User: The target is a DUF2141 domain-containing protein.

Target sequence: MQTVVLSGLGKKQGTLYIAWYNTEVNFKKQSTPVFTRSLAVDEQEQVSVVFENIPAGRYAIAVLLDQDGNKKMSTNLLGIPREKYGFSNNVYPAFRAANWKEASFELKNTDGEIRIRMK

Starting minibinder: SNAKEVALLMRYFAKNPSVARRHRRKQRRLFRRFLQSFGFDFDDDDDDDEEDDELNKELDAYLAAAQ

The predicted pose of the binder on its target:
């Protein structure tokens, strides 16, 4: 059992999208995650999401908060989404998504907690 | 921390508008692919990912060369 704790939600409304990737190629492309979860949030600073039956291995996690479900990307001049987002290991490069070396972590066969601070 | 890097990149993009357009296109593509994994249906623009890697290297090198 793995608990993903998402903080820094800023008490916003929307849908959280959580994706796990087990390869560098898929994480780089942001496609073909091995596990996903979506959930509605409303005026929370933090949520905890439980994932069961996650095999041991190496993973990276990306998270997005889509406010009001409009599905339109709003970005700053650097192309960074204005929506809150996060990556495992809490890495936030100034101009790009985190890469696999930065975001990936090893998961053991024990229950655990993974904390991601949304930005 | 990131404020200096943001300022440097904004100056670089002002001098290099084609790089800025490629960067924004790349970020939009990643956002769309992420949401497609959750069932959203977007027109997919599958530009060359090797070109995206070269862009990231260019921007990283620029930031490293600046103080």
């Amino acid at each position: 059992m793995q608990t993903v704790v998402l903080s820094g939600l800023g008490k916003k409304q929307g849908t959280l999208y959580i994706a796990w990737y087990n390869t560098e190629v898929n994480f780089k492309k942001q496609s073909t995650p091995v596990f996903t979860r979506s959930l509605a949030v409303d005026e929370q600073e933090q949520v905890s999401v439980v994932f069961e039956n996650i095999p041991a291995g190496r993973y990276a996690i990306a998270v997005l908060l889509d406010q009001d479900g409009n599905k339109k990307m709003s970005t700053n001049l650097l192309g960074i989404p204005r929506e809150k987002y996060g990556f495992s290991n809490n890495v936030y490069p100034a101009f790009r998504a985190a890469n696999w070396k930065e975001a990936s972590f090893e998961l053991k066969n024990t229950d655990g907690e993974i904390r991601i601070r949304m930005k | 921390s990131n404020a200096k890097e943001v300022a440097l990149l904004m100056r670089y993009f002002a001098k290099n508008p084609s790089v800025a357009r490629r960067h924004r296109r790349k970020q939009r593509r990643l956002f769309r692919r992420f949401l497609q994994s959750f069932g959203f249906d977007f027109d997919d623009d599958d530009d060359d990912d090797e070109e995206d890697d070269e862009l990231n290297k260019e921007l990283d090198a620029y930031l490293a060369a600046a103080q």

Model: All structures and binding changes here come from computed predictions of each variant's interface, not from measurements.

User: Round one changes the binder's N to I at position 2 and L to R at position 35. N2 touches target Y92 and A94; L35 touches target Y17 and L64. What happens?

Model: The pair is predicted to weaken binding, so the start remains the current lead. R35 forms a salt bridge with target D66 but leaves Y17, while I2 has no lasting contact. Either loss could matter.

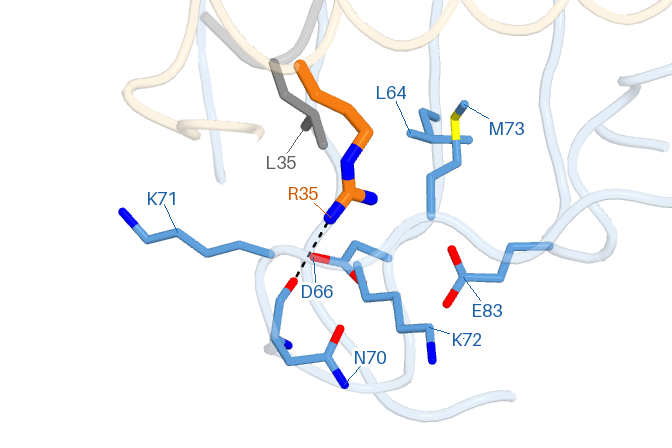
L to R at position 35 near target L64, D66 and M73, with the old side chain gray, the new orange and target residues blue. Dashes in these pictures mark polar contacts in a single prediction; the description keeps to bonds found in a majority of the models.

User: What about R to M at position 33, F to I at 38 and L to F at 63? The originals touch, respectively, target K29 and Q30; Y17, I18, A19 and T36; and F95.

Model: These are predicted to be strongly deleterious and are dropped. No reliable complex emerges, so lost aromatic packing at 38 is only a possible cause.

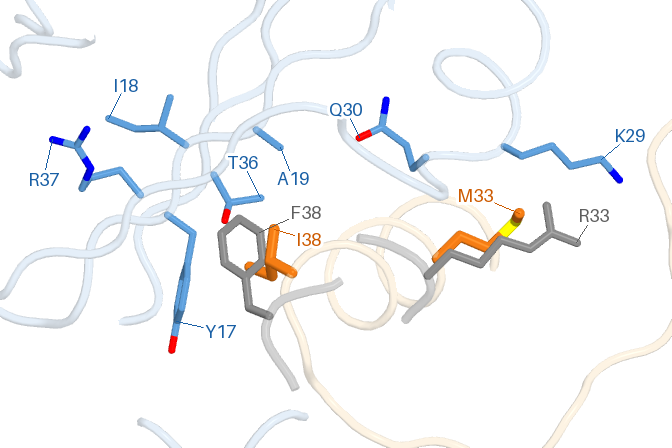
F to I at position 38 and R to M at 33, with target Y17, A19, K29 and Q30.

User: Next come N to Y at position 2 and L to W at 30. N2 meets target Y92 and A94; L30 meets target K29 and Q30.

Model: This is expected to help and becomes the current lead. Y2 keeps those neighbours and hydrogen-bonds to target Y85, while W30 reaches target F87 and A97. Larger rings plausibly cover more nonpolar surface, though neither substitution is isolated.

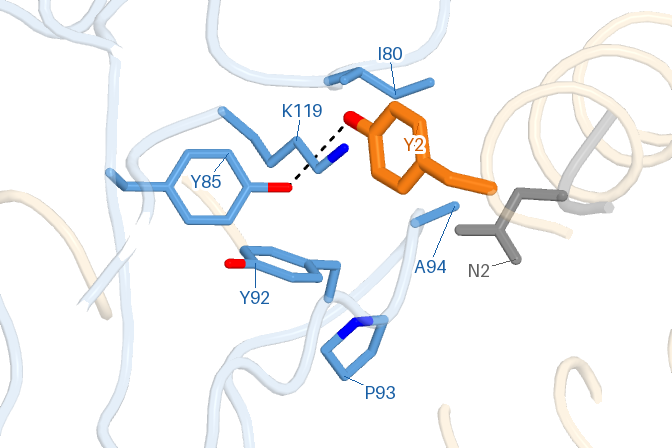
N to Y at position 2, with target Y85, Y92 and A94.

User: And K to T at position 26 with R to Y at 33? K26 hydrogen-bonds to the target's F95 backbone; R33 grazes target K28 through Q30.

Model: Binding is predicted to weaken, so neither stays. T26 loses the hydrogen bond and Y33 only skims the target, apparently offering little compensation.

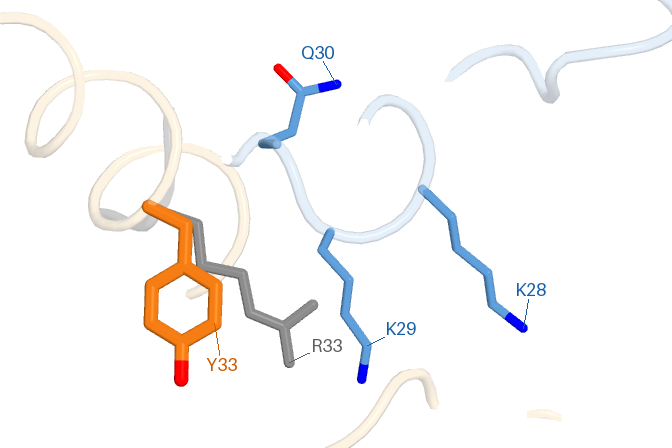
R to Y at position 33, with target K28, K29 and Q30.

User: How about F to V at position 13 and F to R at 38? F13 brushes target L78; F38 lies against target Y17, I18, A19 and T36.

Model: They are expected to hurt badly and are discarded. The binder cannot be placed reliably. Both rounds replacing F38 end this way, suggesting these target strands favor its ring, although other substitutions accompany each.

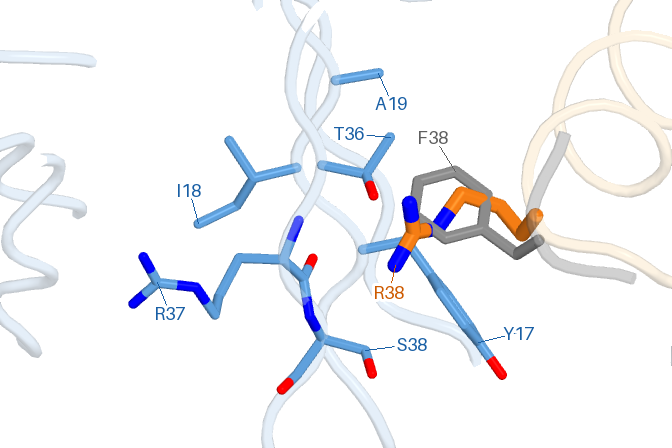
F to R at position 38, with target Y17, I18, A19 and T36.

User: Now M to Q at position 10 and F to M at 31. M10 touches target L78; F31 touches target L64, K71, K72, M73 and E83.

Model: The pair is predicted to be neutral, leaving the current lead unchanged. Q10 still meets target L78, and M31 retains target L64, M73 and E83, perhaps enough to replace the ring.

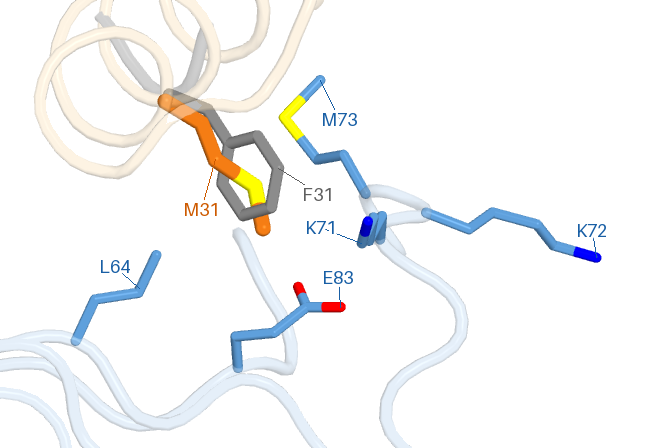
F to M at position 31, with target L64, M73 and E83.

User: What of F to L at position 31, in that same site, with L to I at 9, which touches target A94 and F95?

Model: The predicted effect is again neutral, and neither is kept. L31 touches only target L64, and I9 only target F95. Broad packing at 31 seems dispensable.

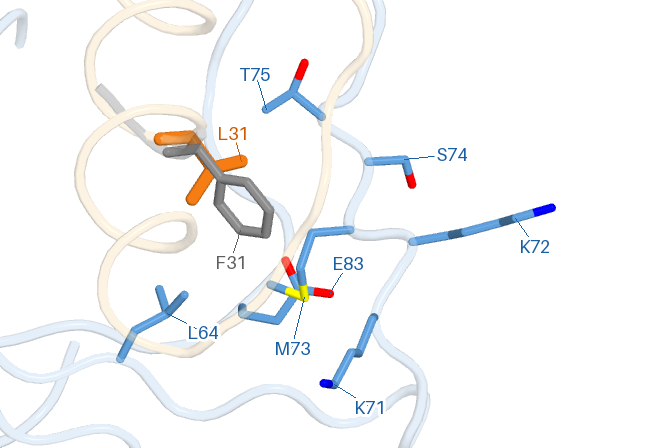
F to L at position 31, with target L64 and M73.

User: Next are K to Y at position 26, F to R at 31 and D to E at 60. K26 bonds to the target's F95 backbone, F31 lies by target M73 and E83, and D60 contacts target F95 and R96.

Model: Together they are predicted to strengthen binding, and all carry forward. Y26 rests on target R96 and hydrogen-bonds to the A97 backbone. R31 forms salt bridges with target D66 and E83, while E60 preserves the old contacts. Matching that acidic patch may contribute, but the credit cannot be divided.

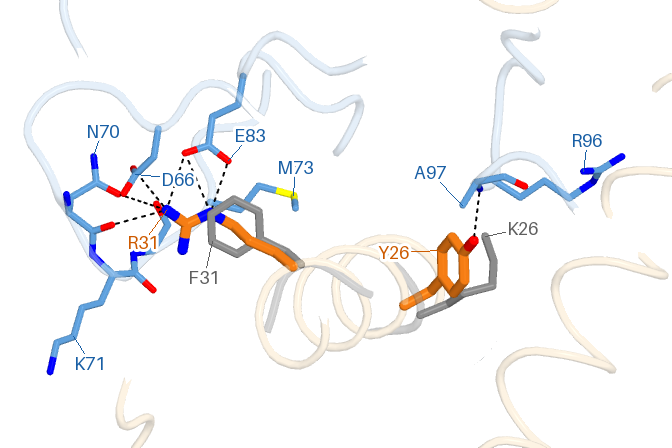
F to R at position 31 and K to Y at 26, with target D66, E83, R96 and A97.

User: Consider H to T at position 23, D to I at 41 and F to Y at 42. H23 touches target F95 and hydrogen-bonds to its backbone. In the binder's loop, D41 grazes target K71 and F42 leans on it.

Model: The set is expected to hurt, so the current lead stands. T23 hardly reaches target F95, and both loop positions disengage. Either loss might be responsible.

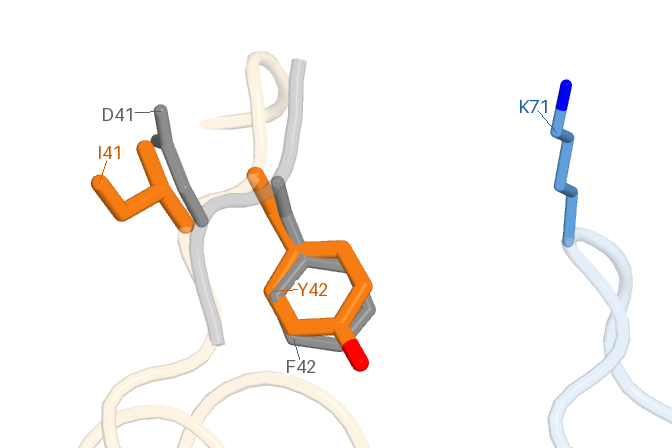
F to Y at position 42 and D to I at 41, with target K71.

User: And R to M at position 24 with L to F at 35? R24 has no stable partner; L35 touches target Y17 and L64.

Model: This is predicted to be deleterious and is set aside. M24 reaches target G79 and F35 adds target D66 and K71, but binder H23, R31 and F34 lose contacts. The bulkier ring may unsettle their helix.

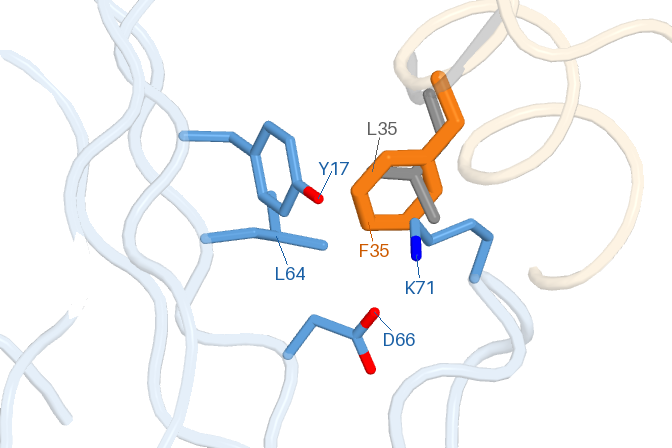
L to F at position 35, with target Y17, L64, D66 and K71.

User: What about Y to N at position 2 with H to T at 23? Y2 touches target Y92, A94 and K119; H23 holds target F95.

Model: Weaker binding is predicted, so both are dropped. N2 bonds to the target's Y92 backbone but misses K119. T23 again loses the histidine's hydrogen bond, which suggests, without proving, that H23 matters.

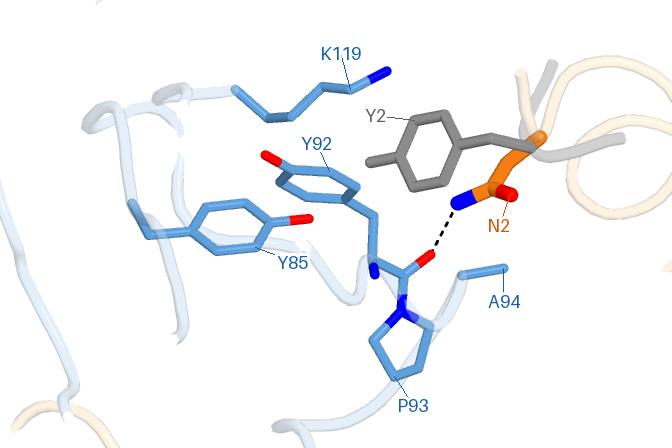
Y to N at position 2, with target Y92, A94 and K119.

User: Now R to L at position 24 and L to H at 59. R24 lacks a steady contact; L59 sits against target F95.

Model: These are predicted to weaken binding greatly and are rejected. L24 grazes target M73 and P81. H59 meets target A94 and F95, but binder E60 and L63 lose F95. A polar ring may disrupt this hydrophobic cluster.

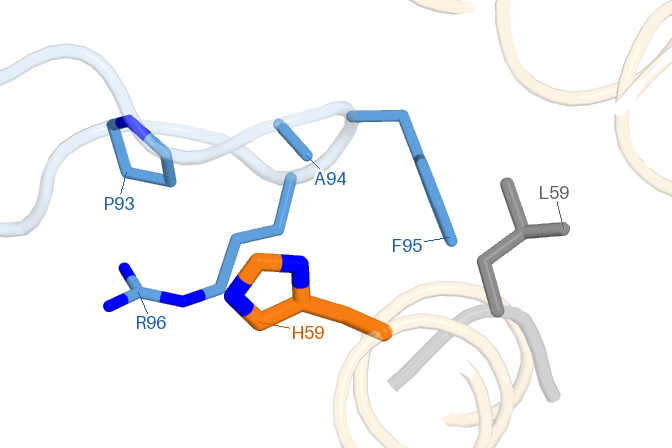
L to H at position 59, with target A94 and F95.

User: How about E to R at position 5 and D to N at 48? E5 brushes target A94; D48, in the binder's loop, has no regular partner.

Model: The pair is predicted to be beneficial and gives the new current lead. R5 hydrogen-bonds to the target's P93 backbone, while N48 remains unengaged. That bond or the reduced negative charge could explain it.

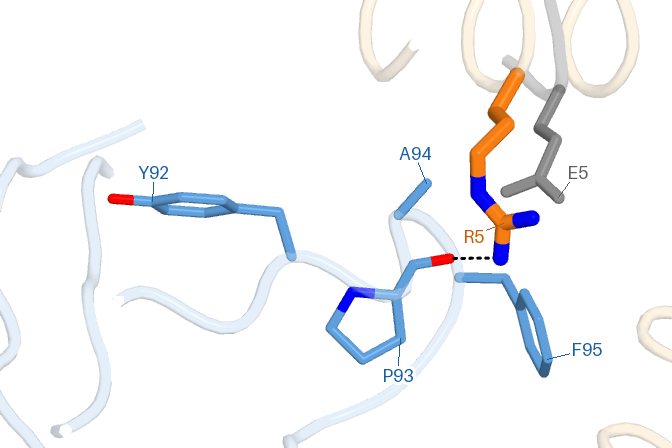
E to R at position 5, with target P93 and A94.

User: Next, F to A at position 34 and L to P at 59. F34 contacts target Y17, A19, Q30 and A62 through L64; L59 contacts target F95.

Model: They are expected to hurt severely, and neither survives. There is no trustworthy bound structure, but alanine could leave a cavity and proline could break the binder's third helix.

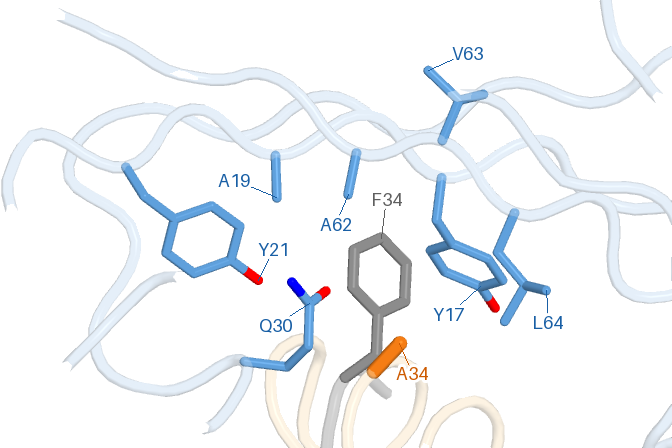
F to A at position 34, with target Y17, A19, A62 and L64.

User: And Y to D at position 2 with D to E at 53? Y2 meets target Y92, A94 and K119; D53 grazes target K28.

Model: The prediction is neutral, so the current lead holds. D2 forms a salt bridge with target K119, and E53 with target K28, perhaps offsetting the lost ring.

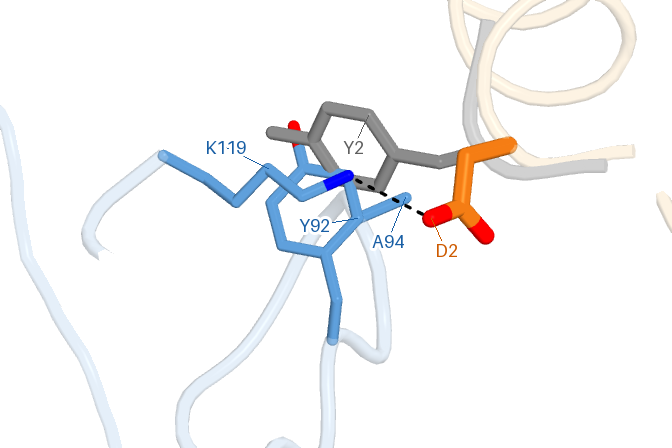
Y to D at position 2, with target Y92, A94 and K119.

User: What of M to Q at position 10 and F to V at 40? M10 now has no persistent contact; F40 touches target Y17 and K71.

Model: This round is expected to help, and both are adopted. Q10 stays unengaged and V40 keeps only target K71. The contacts don't explain the gain.

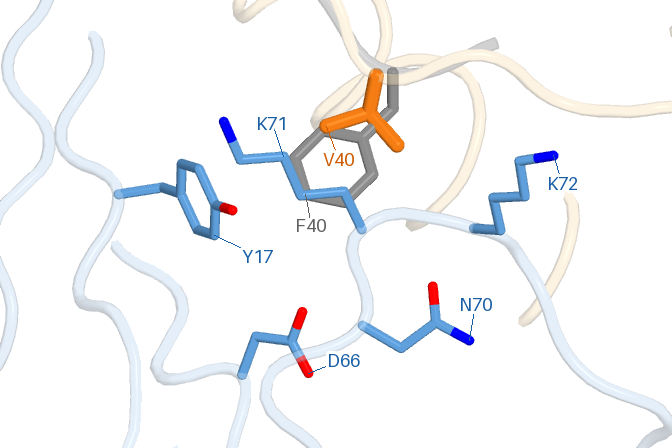
F to V at position 40, with target Y17 and K71.

User: Consider Y to L at position 26 and V to A at 40. Y26 engages target R96 and A97; V40 touches target K71.

Model: Much weaker binding is predicted, so neither is retained. A40 still meets target K71, but L26 only skims target F95 and R96. Losing tyrosine's packing and hydrogen bond seems the likelier cause.

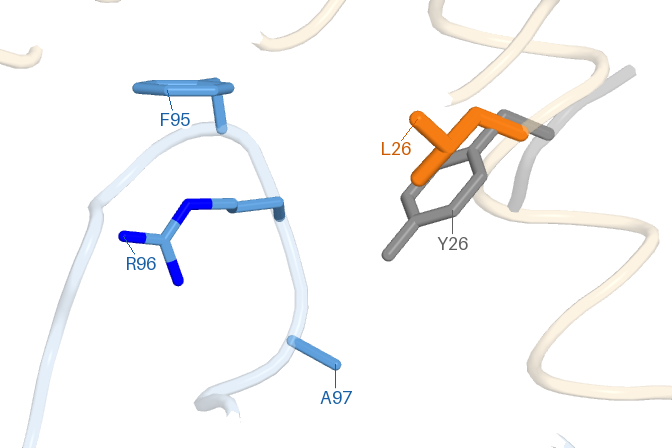
Y to L at position 26, with target F95, R96 and A97.

User: Which design is best overall?

Model: The design from round sixteen, predicted to bind far better than the start. It carries Y2, R5, Q10, Y26, W30, R31, V40, N48 and E60.

Final sequence: SYAKRVALLQRYFAKNPSVARRHRRYQRRWRRRFLQSFGVDFDDDDDNDEEDDELNKELEAYLAAAQ

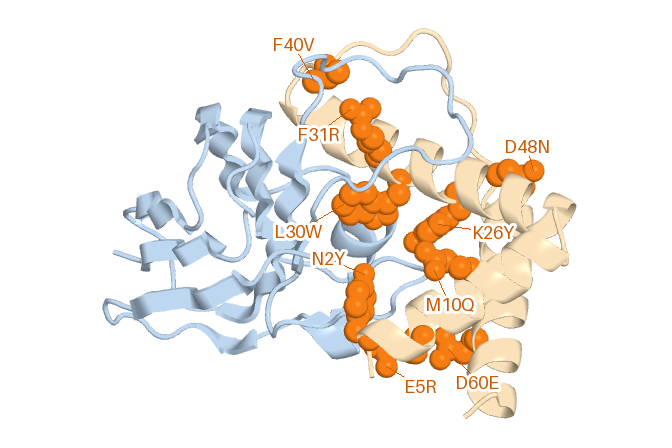
The final complex, with the target pale blue, the binder pale orange and side chains differing from the start as orange spheres.

User: What does this target want from a binder?

Model: The predictions favor a hydrophobic face on the binder's second helix, with W30, F34, L35 and F38 against the target's strands, and R31 beside the acidic target residues D66 and E83. Along the target's loop from Y92 to A97, they favor hydrogen-bonding rings at binder positions 23 and 26, aliphatic side chains at 9, 59 and 63, and an acid at 60. Position 2 suits tyrosine, although aspartate is tolerated alongside binder E53.

They disfavor removing the rings at 23, 26, 34 or 38, enlarging 35, and placing histidine or proline at 59. Because the substitutions come in groups, each individual preference remains an inference.